Designing a minibinder against DNA topoisomerase IV

The target is DNA topoisomerase IV from Flavobacteriales.

Target sequence: MRFILLVLLLSFVSCYETARNCKDYKTGEFYSEVVINDQLFESKFKRTEDLQVETYNNKIDSTKLRWINNCEVIFKTINPKNMAEQKDIHLKILTTTDSSYTFEYSYVGETKKQKGVAYKIK

Starting binder sequence: NKIEELAKEVYKIVEKMSDEELLKLVKEKIKIGKKLIKEHMKSFSEEDKDDLTMGYNNLKAAERDLKLGKKPSKEIVAVAVAAIIIIAALA

The predicted pose of the binder on its target:
């Protein structure tokens, strides 16, 4: 019992340095800030297992999600209006804390990354 | 690099801070970082933009933790604070 407790404490410290708890951020309500084209944008959204719903300036946008693994997700365009909107978005969670995550995303097939932070409201 | 070297010195300071003092510091550097993004971002190199964005994002995450009574990584806070300081000196 004492040995198991010691191992658990060491594992906790090690996991705290390297672990990402991405599963905690697969669903919920979120506030985020992201830098796009050298400008900072704010967003609030709700995420379910397969859908993200964002409200911006009294508009409602929906995007289908496909999680590749616990920390990477593809956003699928539902109603593309032009060629740029036809491209899926690949989002990678970079770090997690107890209440938030940092991330980067790009259009699939492109190298330019947009970076941001999000935290769970609910 | 310069951010890593400064972060070692910042860490010595932040490791001794109470949560209240740390939150005050984090809020101060968030304000500076947001201003740098809004007013100076286009003038920075891509590397400096990345450092500024990393610093800002990590400080926002730490602010959220502290407001919820949670303990952010003081190492990550020190690196983020150092990034804001270095980038502010370039502006």
């Amino acid at each position: 019992m004492r040995f198991i407790l010691l191992v658990l404490l060491l594992s906790f410290v090690s996991c705290y340095e390297t672990a990402r708890n991405c599963k905690d951020y697969k669903t919920g309500e979120f506030y985020s800030e992201v830098v796009i084209n050298d400008q900072l944008f704010e967003s609030k959204f709700k995420r379910t297992e397969d859908l993200q719903v964002e409200t911006y300036n009294n508009k409602i946008d929906s995007t289908k999600l496909r999680w590749i693994n616990n920390c990477e997700v593809i956003f699928k365009t539902i109603n593309p209006k032009n060629m740029a909107e036809q491209k899926d978005i690949h989002l990678k969670i970079l770090t997690t804390t107890d209440s938030s995550y940092t991330f980067e995303y790009s259009y699939v097939g492109e190298t330019k990354k947009q970076k941001g932070v999000a935290y769970k409201i609910k | 690099n310069k951010i890593e070297e400064l972060a070692k010195e910042v860490y010595k300071i932040v490791e001794k801070m109470s949560d209240e003092e740390l939150l005050k510091l984090v809020k101060e550097k968030i304000k500076i970082g947001k201003k740098l993004i809004k007013e100076h971002m286009k003038s920075f190199s891509e590397e400096d933009k990345d450092d500024l964005t990393m610093g800002y994002n990590n400080l926002k995450a730490a602010e959220r933790d502290l407001k919820l009574g949670k303990k952010p990584s003081k190492e990550i806070v020190a690196v983020a604070v150092a990034a804001i300081i270095i980038i502010a000196a370039l502006a």

All structures and binding outcomes here are computational predictions, and none comes from an experiment.

1. Does the binder substitution L68F represent an improvement in binding over the starting design? No, it is a predicted regression. L68, in helix 3, only grazes target S99, and the larger phenylalanine finds no lasting partner. So small a change in contacts does not explain the loss. The starting design remains the baseline, the best design so far, on which the next trial is built.

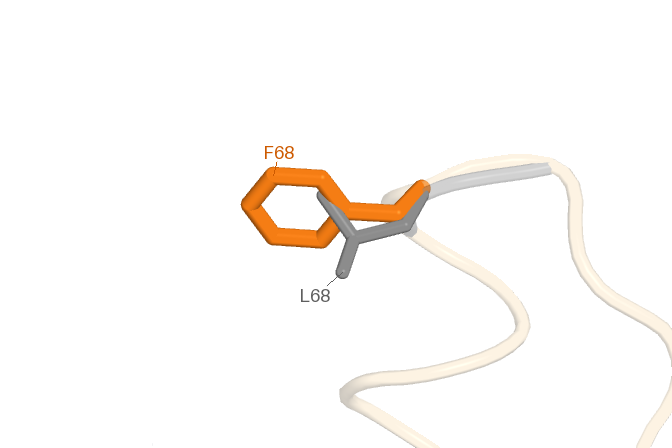
L68F, with the old binder overlaid on the new pose, the old side chain gray and the new one orange; target residues, blue in close-ups, are too distant to appear. The close-ups each come from a single predicted structure, whose polar contacts are dashed; the text follows the consensus of the predictions, so the two can differ.

2. True or false: the N57F variant binds the target less tightly than the baseline does. False; it is predicted to bind more tightly. In helix 3, N57 hydrogen-bonds to the backbone of target G116 and rests against G116 and V117. Phenylalanine gives up that bond but keeps the packing and extends it to target E33, V34, V35, L40 and K115. The ring probably helps by covering a largely nonpolar patch on the target's strands. N57F joins the baseline.

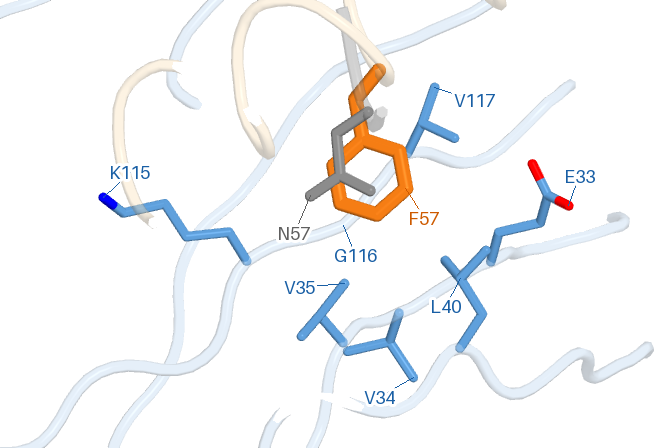
N57F with target E33, V34, V35, L40, K115, G116 and V117.

3. Does M41G improve binding to the target? No, it makes predicted binding worse. M41, in helix 2, lies against the target loop residue D38, which glycine hardly reaches. Contacts with target R2, L6 and L9 also disappear. Glycine removes packing surface and tends to destabilize helices, and either effect could matter in this particular design. The baseline keeps M41.

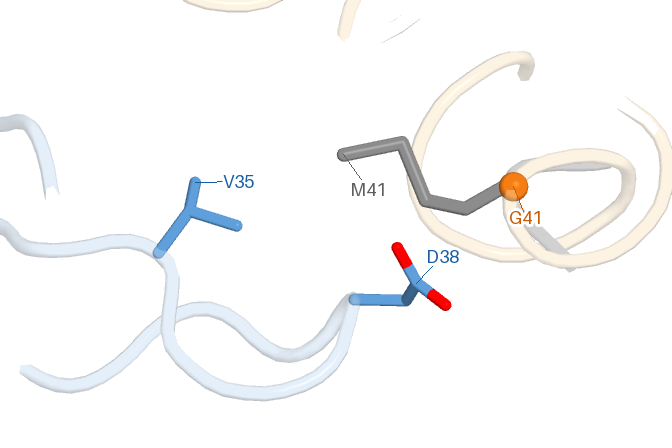
M41G with target V35 and D38.

4. Would A61V, S73I and V79I together leave the design binding any differently from the baseline? Yes, it is expected to bind more weakly. In helix 3, V61 presses on target T97, which alanine only brushed, while the loop residue I73 gains contact with target Y16. In helix 4, however, I79 loses the hold that valine had on target F3, L6, V7 and L10. Lost nonpolar packing or crowding at binder position 61 could be responsible. None of these substitutions is kept.

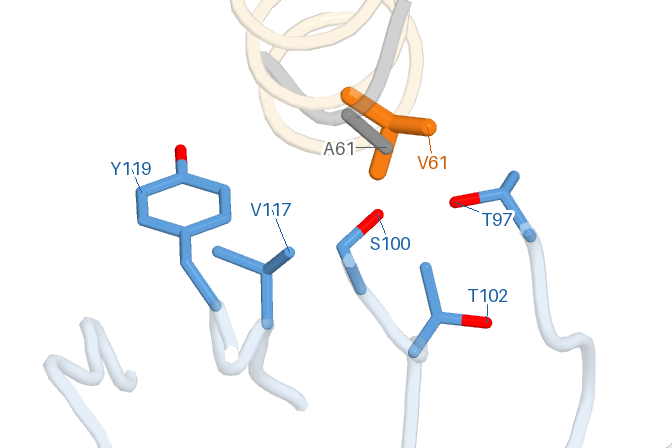
A61V with target T97, S100, T102, V117 and Y119.

5. What do K8F, M41N and R64L do to the interaction with the target? They loosen it greatly in the prediction. F8, in helix 1, loses lysine's faint contact with target L10. N41 stays against target D38 and adds a hydrogen bond to it. In helix 3, L64 touches target S99 and Y119 but lacks arginine's hydrogen bond to the backbone of target K120. That missing bond is a plausible cost, though it is not tested separately. The baseline stands.

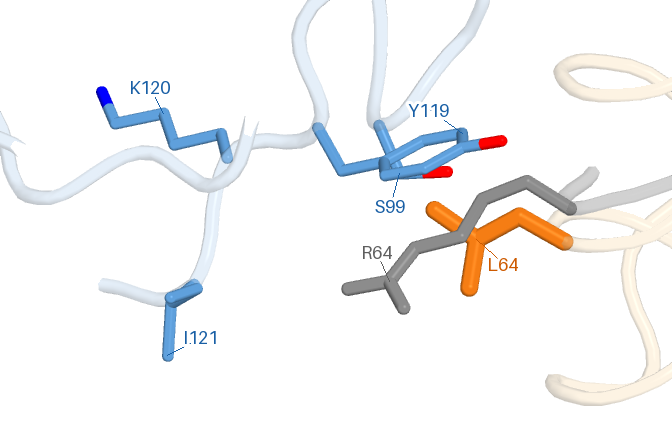
R64L with target S99, Y119, K120 and I121.

6. Does the variant with Y56H, F57Q and K60H represent an improvement in binding? No, it is a large predicted regression. In the baseline's helix 3, Y56 leans on target L40, F57 covers the nonpolar patch, and K60 forms a salt bridge with target E33 while touching Y119. The variant cannot be placed reliably on the target, so its contacts are unknown. Removing a hydrophobic anchor and a charge pair together probably undermines the center of the interface. The variant is dropped.

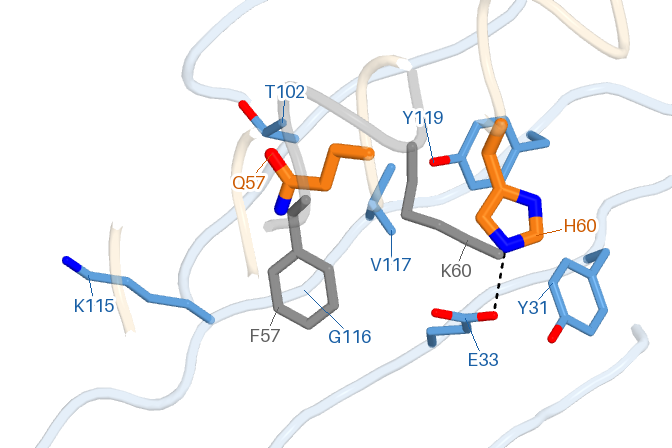
F57Q and K60H with target Y31, E33, T102, K115, G116, V117 and Y119.

7. True or false: the variant with I30V, E63A and R64Y binds less tightly than the baseline does. False; the model has it binding more tightly. Binder positions 30, in helix 2, and 63, in helix 3, have no persistent target contact before or after. Y64 preserves arginine's packing against target Y119 and its hydrogen bond to the K120 backbone, and also meets target S99. Binder K70 gains a hydrogen bond to that serine. A ring tipped with a hydroxyl seems well suited here, although the other substitutions may contribute. All three enter the baseline.

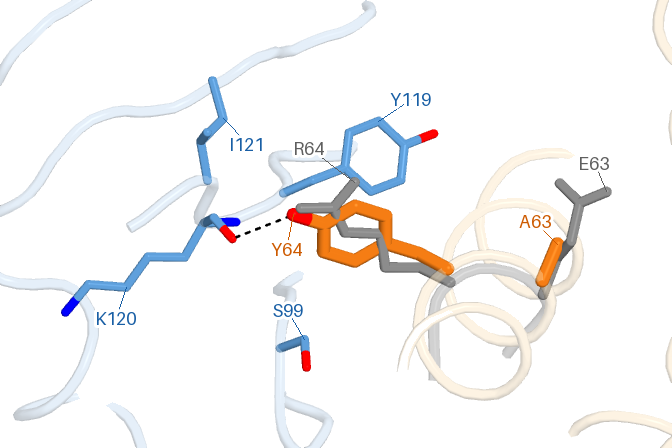
R64Y and E63A with target S99, Y119, K120 and I121.

8. Do M41S, G55A and Y64R improve binding to the target? No, they make computed binding far worse. S41 still touches target D38, and position 55, in helix 3, stays out of steady contact. Arginine at 64 retains the contacts with target Y119 and K120 but leaves S99, which also loses a backbone hydrogen bond from binder D65 and its bond to binder K70. This fits a preference for tyrosine at 64 without proving it. The baseline is unchanged.

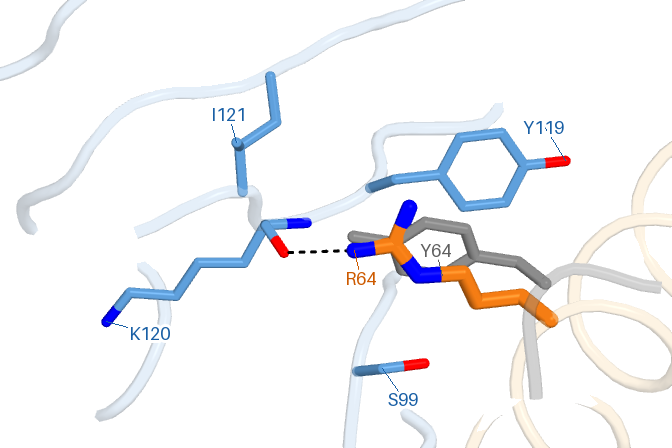
Y64R with target S99, Y119, K120 and I121.

9. Would K38L leave the design binding any differently from the baseline? No, essentially no differently, according to the prediction. Neither lysine nor leucine at this helix 2 position engages the target steadily. Elsewhere, helix 1 picks up packing against target L9 and L10, while hydrogen bonds to target E33 and S99 are lost. The baseline keeps K38.

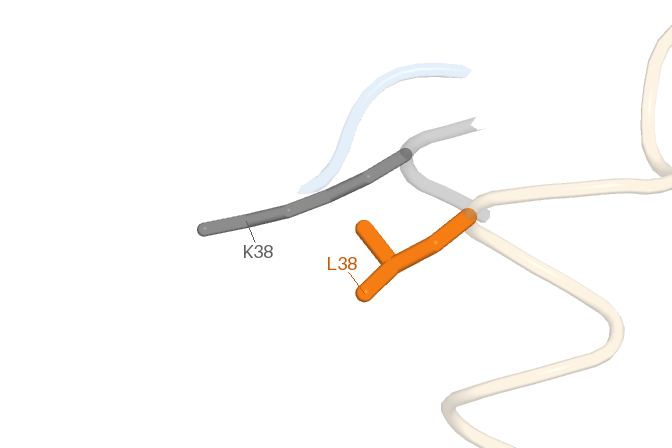
K38L, with no target residue near enough to be drawn.

10. What does K38L do to the interaction when combined with T53I and I76Q? The set tightens the modelled interaction. In helix 3, I53 sits against target V35 as threonine did, but offers it a wholly nonpolar surface. L38 just brushes target L40, and Q76, in helix 4, just reaches target T95. Nearby, binder I37 gains packing against target L40, and binder N58 gains a hydrogen bond to target T95. Since K38L alone is neutral, the gain probably needs at least one of its companions. All three are carried forward.

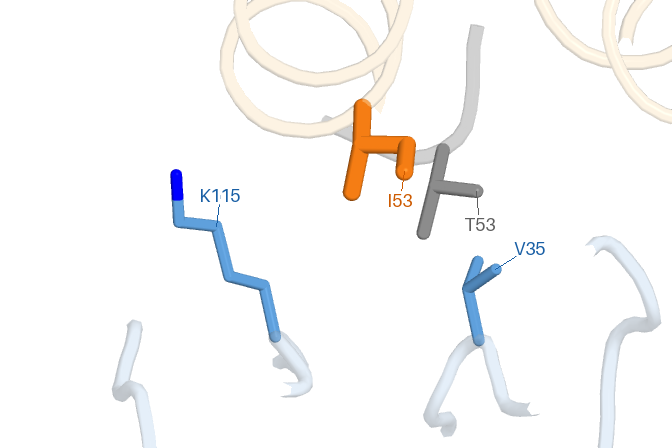
T53I with target V35 and K115.

11. Does the variant with I3Y, M41G and F57L represent an improvement in binding? No; predicted binding is neither better nor worse. Position 3, in helix 1, has no stable target partner either way. L57 holds target K115, G116 and V117 but lets go of E33, V34, V35 and L40. G41 nearly loses target D38, while binder I37 moves onto it. That shift might explain why M41G, costly in trial 3, is tolerated in this combination. The baseline stays as it is.

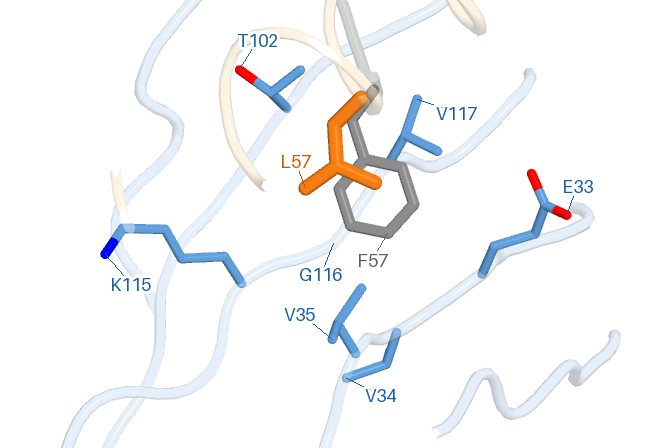
F57L with target E33, V34, V35, T102, K115, G116 and V117.

12. True or false: the variant with Y64H, D65Y and Q76T binds less tightly than the baseline does. True, it is predicted to bind far less tightly. H64 keeps target Y119 and hydrogen-bonds to S99, but loses the bond to the K120 backbone. In helix 3, D65 hydrogen-bonds to target T97 and the backbone of D98 and S99; tyrosine lies against T97 and D98 and bonds only to D98. T76 has no lasting contact. Disrupting the hydrogen bonds around this target loop is a likely cost. Nothing is retained.

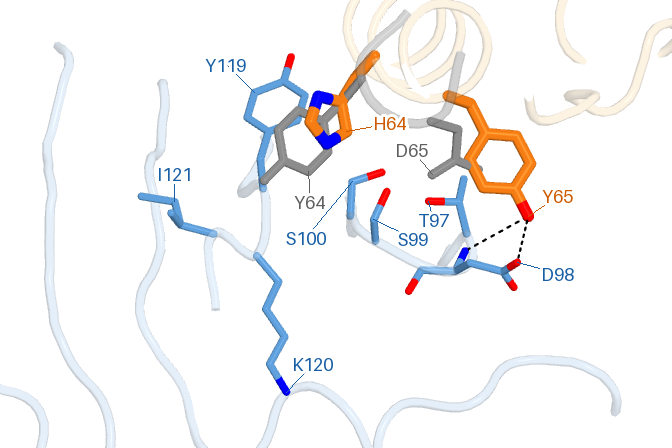
D65Y and Y64H with target T97, D98, S99, Y119 and K120.

13. Does F57I improve binding to the target? No, the computed effect is roughly neutral. Isoleucine keeps target G116 and V117 and adds T102, but gives up the rest of the ring's reach. The binder shifts, bringing its I37 against target V35 and D38 and breaking the salt bridge between its K49 and target D38. Position 57 appears to need hydrophobic bulk more than an aromatic ring as such. F57 stays in the baseline.

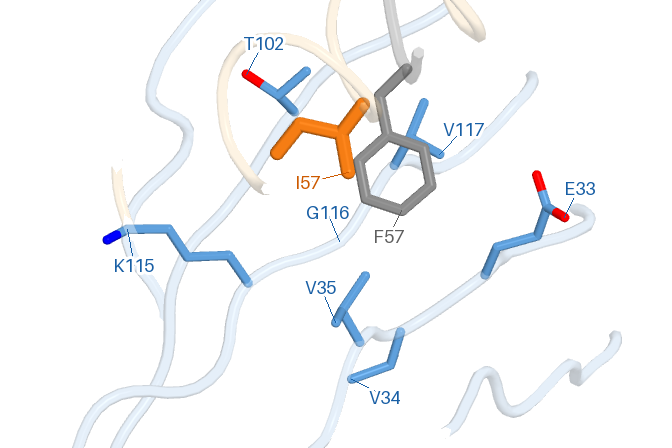
F57I with target E33, V34, V35, T102, K115, G116 and V117.

14. Would E47Y, D50L and A61I leave the design binding any differently from the baseline? Yes, it is expected to bind much more weakly. All three lie in helix 3. Position 47 makes no steady contact in either form, but L50 forfeits aspartate's salt bridge with target K115. I61 presses against target T97 and V117, which alanine only skimmed. The lost charge pair may matter, as may extra bulk at 61, which also accompanies the decline in trial 4. The set is discarded.

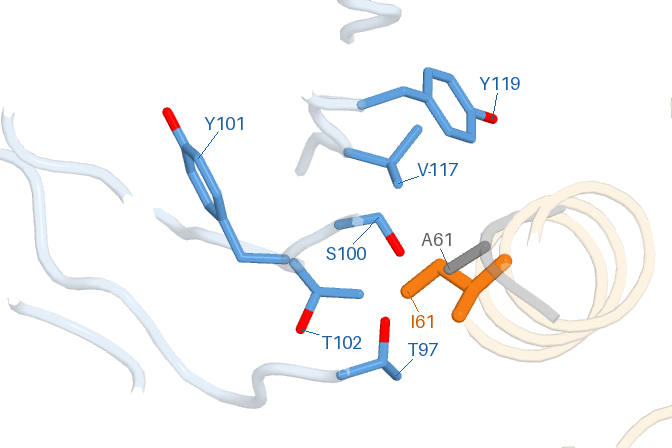
A61I with target T97, S100, Y101, T102, V117 and Y119.

15. What do N1L, N58E and Q76R do to the interaction? Nothing notable; the predicted interaction holds. Position 1, at the binder's tip, remains without a regular partner. In helix 3, E58 preserves asparagine's hydrogen bond to target T95. R76 reaches further than glutamine, bonding to target T95 and the T96 backbone. Losses elsewhere, including the bond from binder D65 to target T97, may offset these additions. The baseline does not change.

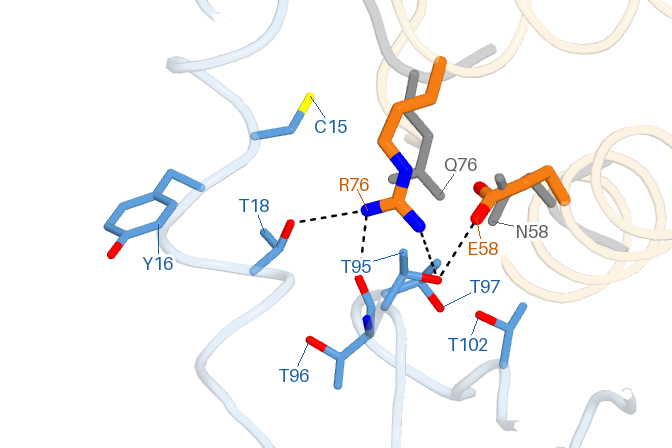
Q76R and N58E with target C15, Y16, T18, T95, T96, T97 and T102.

16. Does the variant with M41G, F57L and I85V represent an improvement in binding? No; modelled binding is about the same. Position 85, in helix 4, has no sustained target contact with either side chain. As in trial 11, L57 covers only target K115, G116 and V117, and binder I37 meets target D38 as G41 withdraws. The repeat supports the idea that this baseline can accommodate a smaller hydrophobic residue at 57. These substitutions are not adopted.

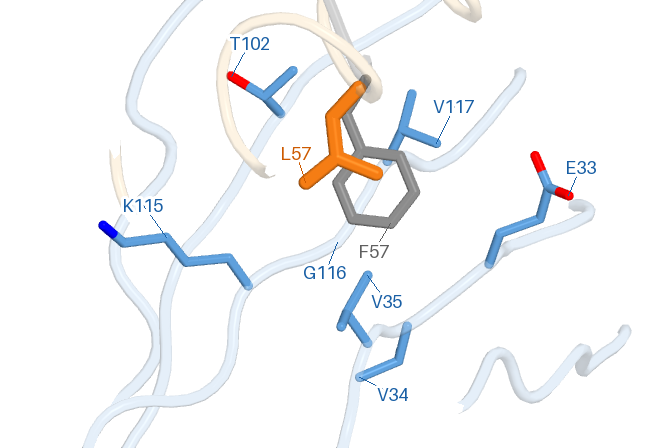
F57L beside target E33, V34, V35, T102, K115, G116 and V117.

17. Do I53Y, D65H and Q76I improve binding to the target? No, they make predicted binding much worse. Y53 keeps target V35, reaches K115 and hydrogen-bonds to D38, while I76 trades a glancing contact with target T95 for packing against F3 and V7. H65 rests on target T97 and D98 and bonds to S99, but lacks aspartate's bonds to T97 and the loop backbone. As in trial 12, replacing binder D65 accompanies a large loss, though neither trial isolates it. The baseline is retained.

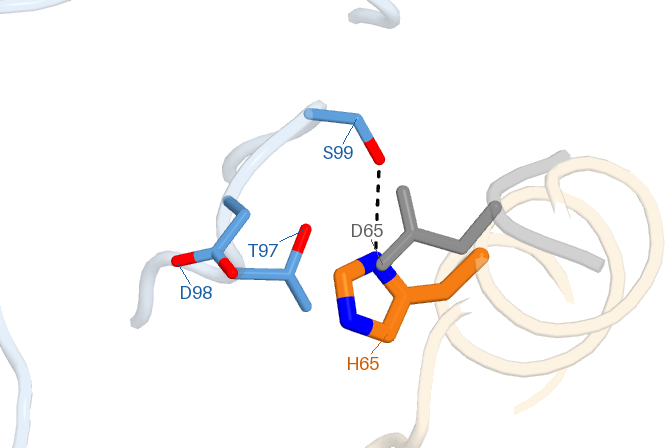
D65H with target T97, D98 and S99.

The best design is the one from trial 10, carrying I30V, K38L, T53I, N57F, E63A, R64Y and I76Q. It is predicted to bind far better than the starting design, and its interface is modelled with confidence.

Final binder sequence: NKIEELAKEVYKIVEKMSDEELLKLVKEKVKIGKKLILEHMKSFSEEDKDDLIMGYFNLKAAAYDLKLGKKPSKEQVAVAVAAIIIIAALA

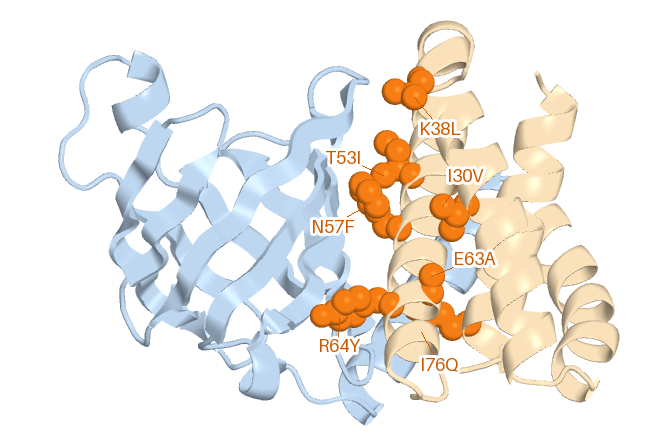
The final complex, with the target pale blue, the binder pale orange and side chains that differ from the start as orange spheres.

The predictions favor a binder that lays helix 3 across the target's strands with a hydrophobic residue at position 57, over target G116 and V117. Phenylalanine there is the only substitution shown to help by itself, and isoleucine or leucine serves about as well in later designs. Around it, binder I53 meets target V35, binder I37 and Y56 meet target L40, and binder M54 lies against target L94, T102 and K115.

At the edges, the favored designs keep specific polar partners. Tyrosine at binder position 64 combines packing against target S99 and Y119 with a bond to the K120 backbone, and aspartate at 65 bonds to the target loop from T97 to S99 despite the like charge of D98. Binder D50 and K60 pair with target K115 and E33, respectively. These preferences are inferred from grouped substitutions, so they are less certain.

The predictions argue against a polar residue at binder position 57 and, more tentatively, against bulk at 61, rings at 65 and removing the charges at 50 and 60. Methionine is the safer choice at 41, since glycine is tolerated only in some combinations. Added contacts alone are a poor guide: the modelled interface does best when its nonpolar center is covered and the surrounding hydrogen bonds and charge pairs largely survive.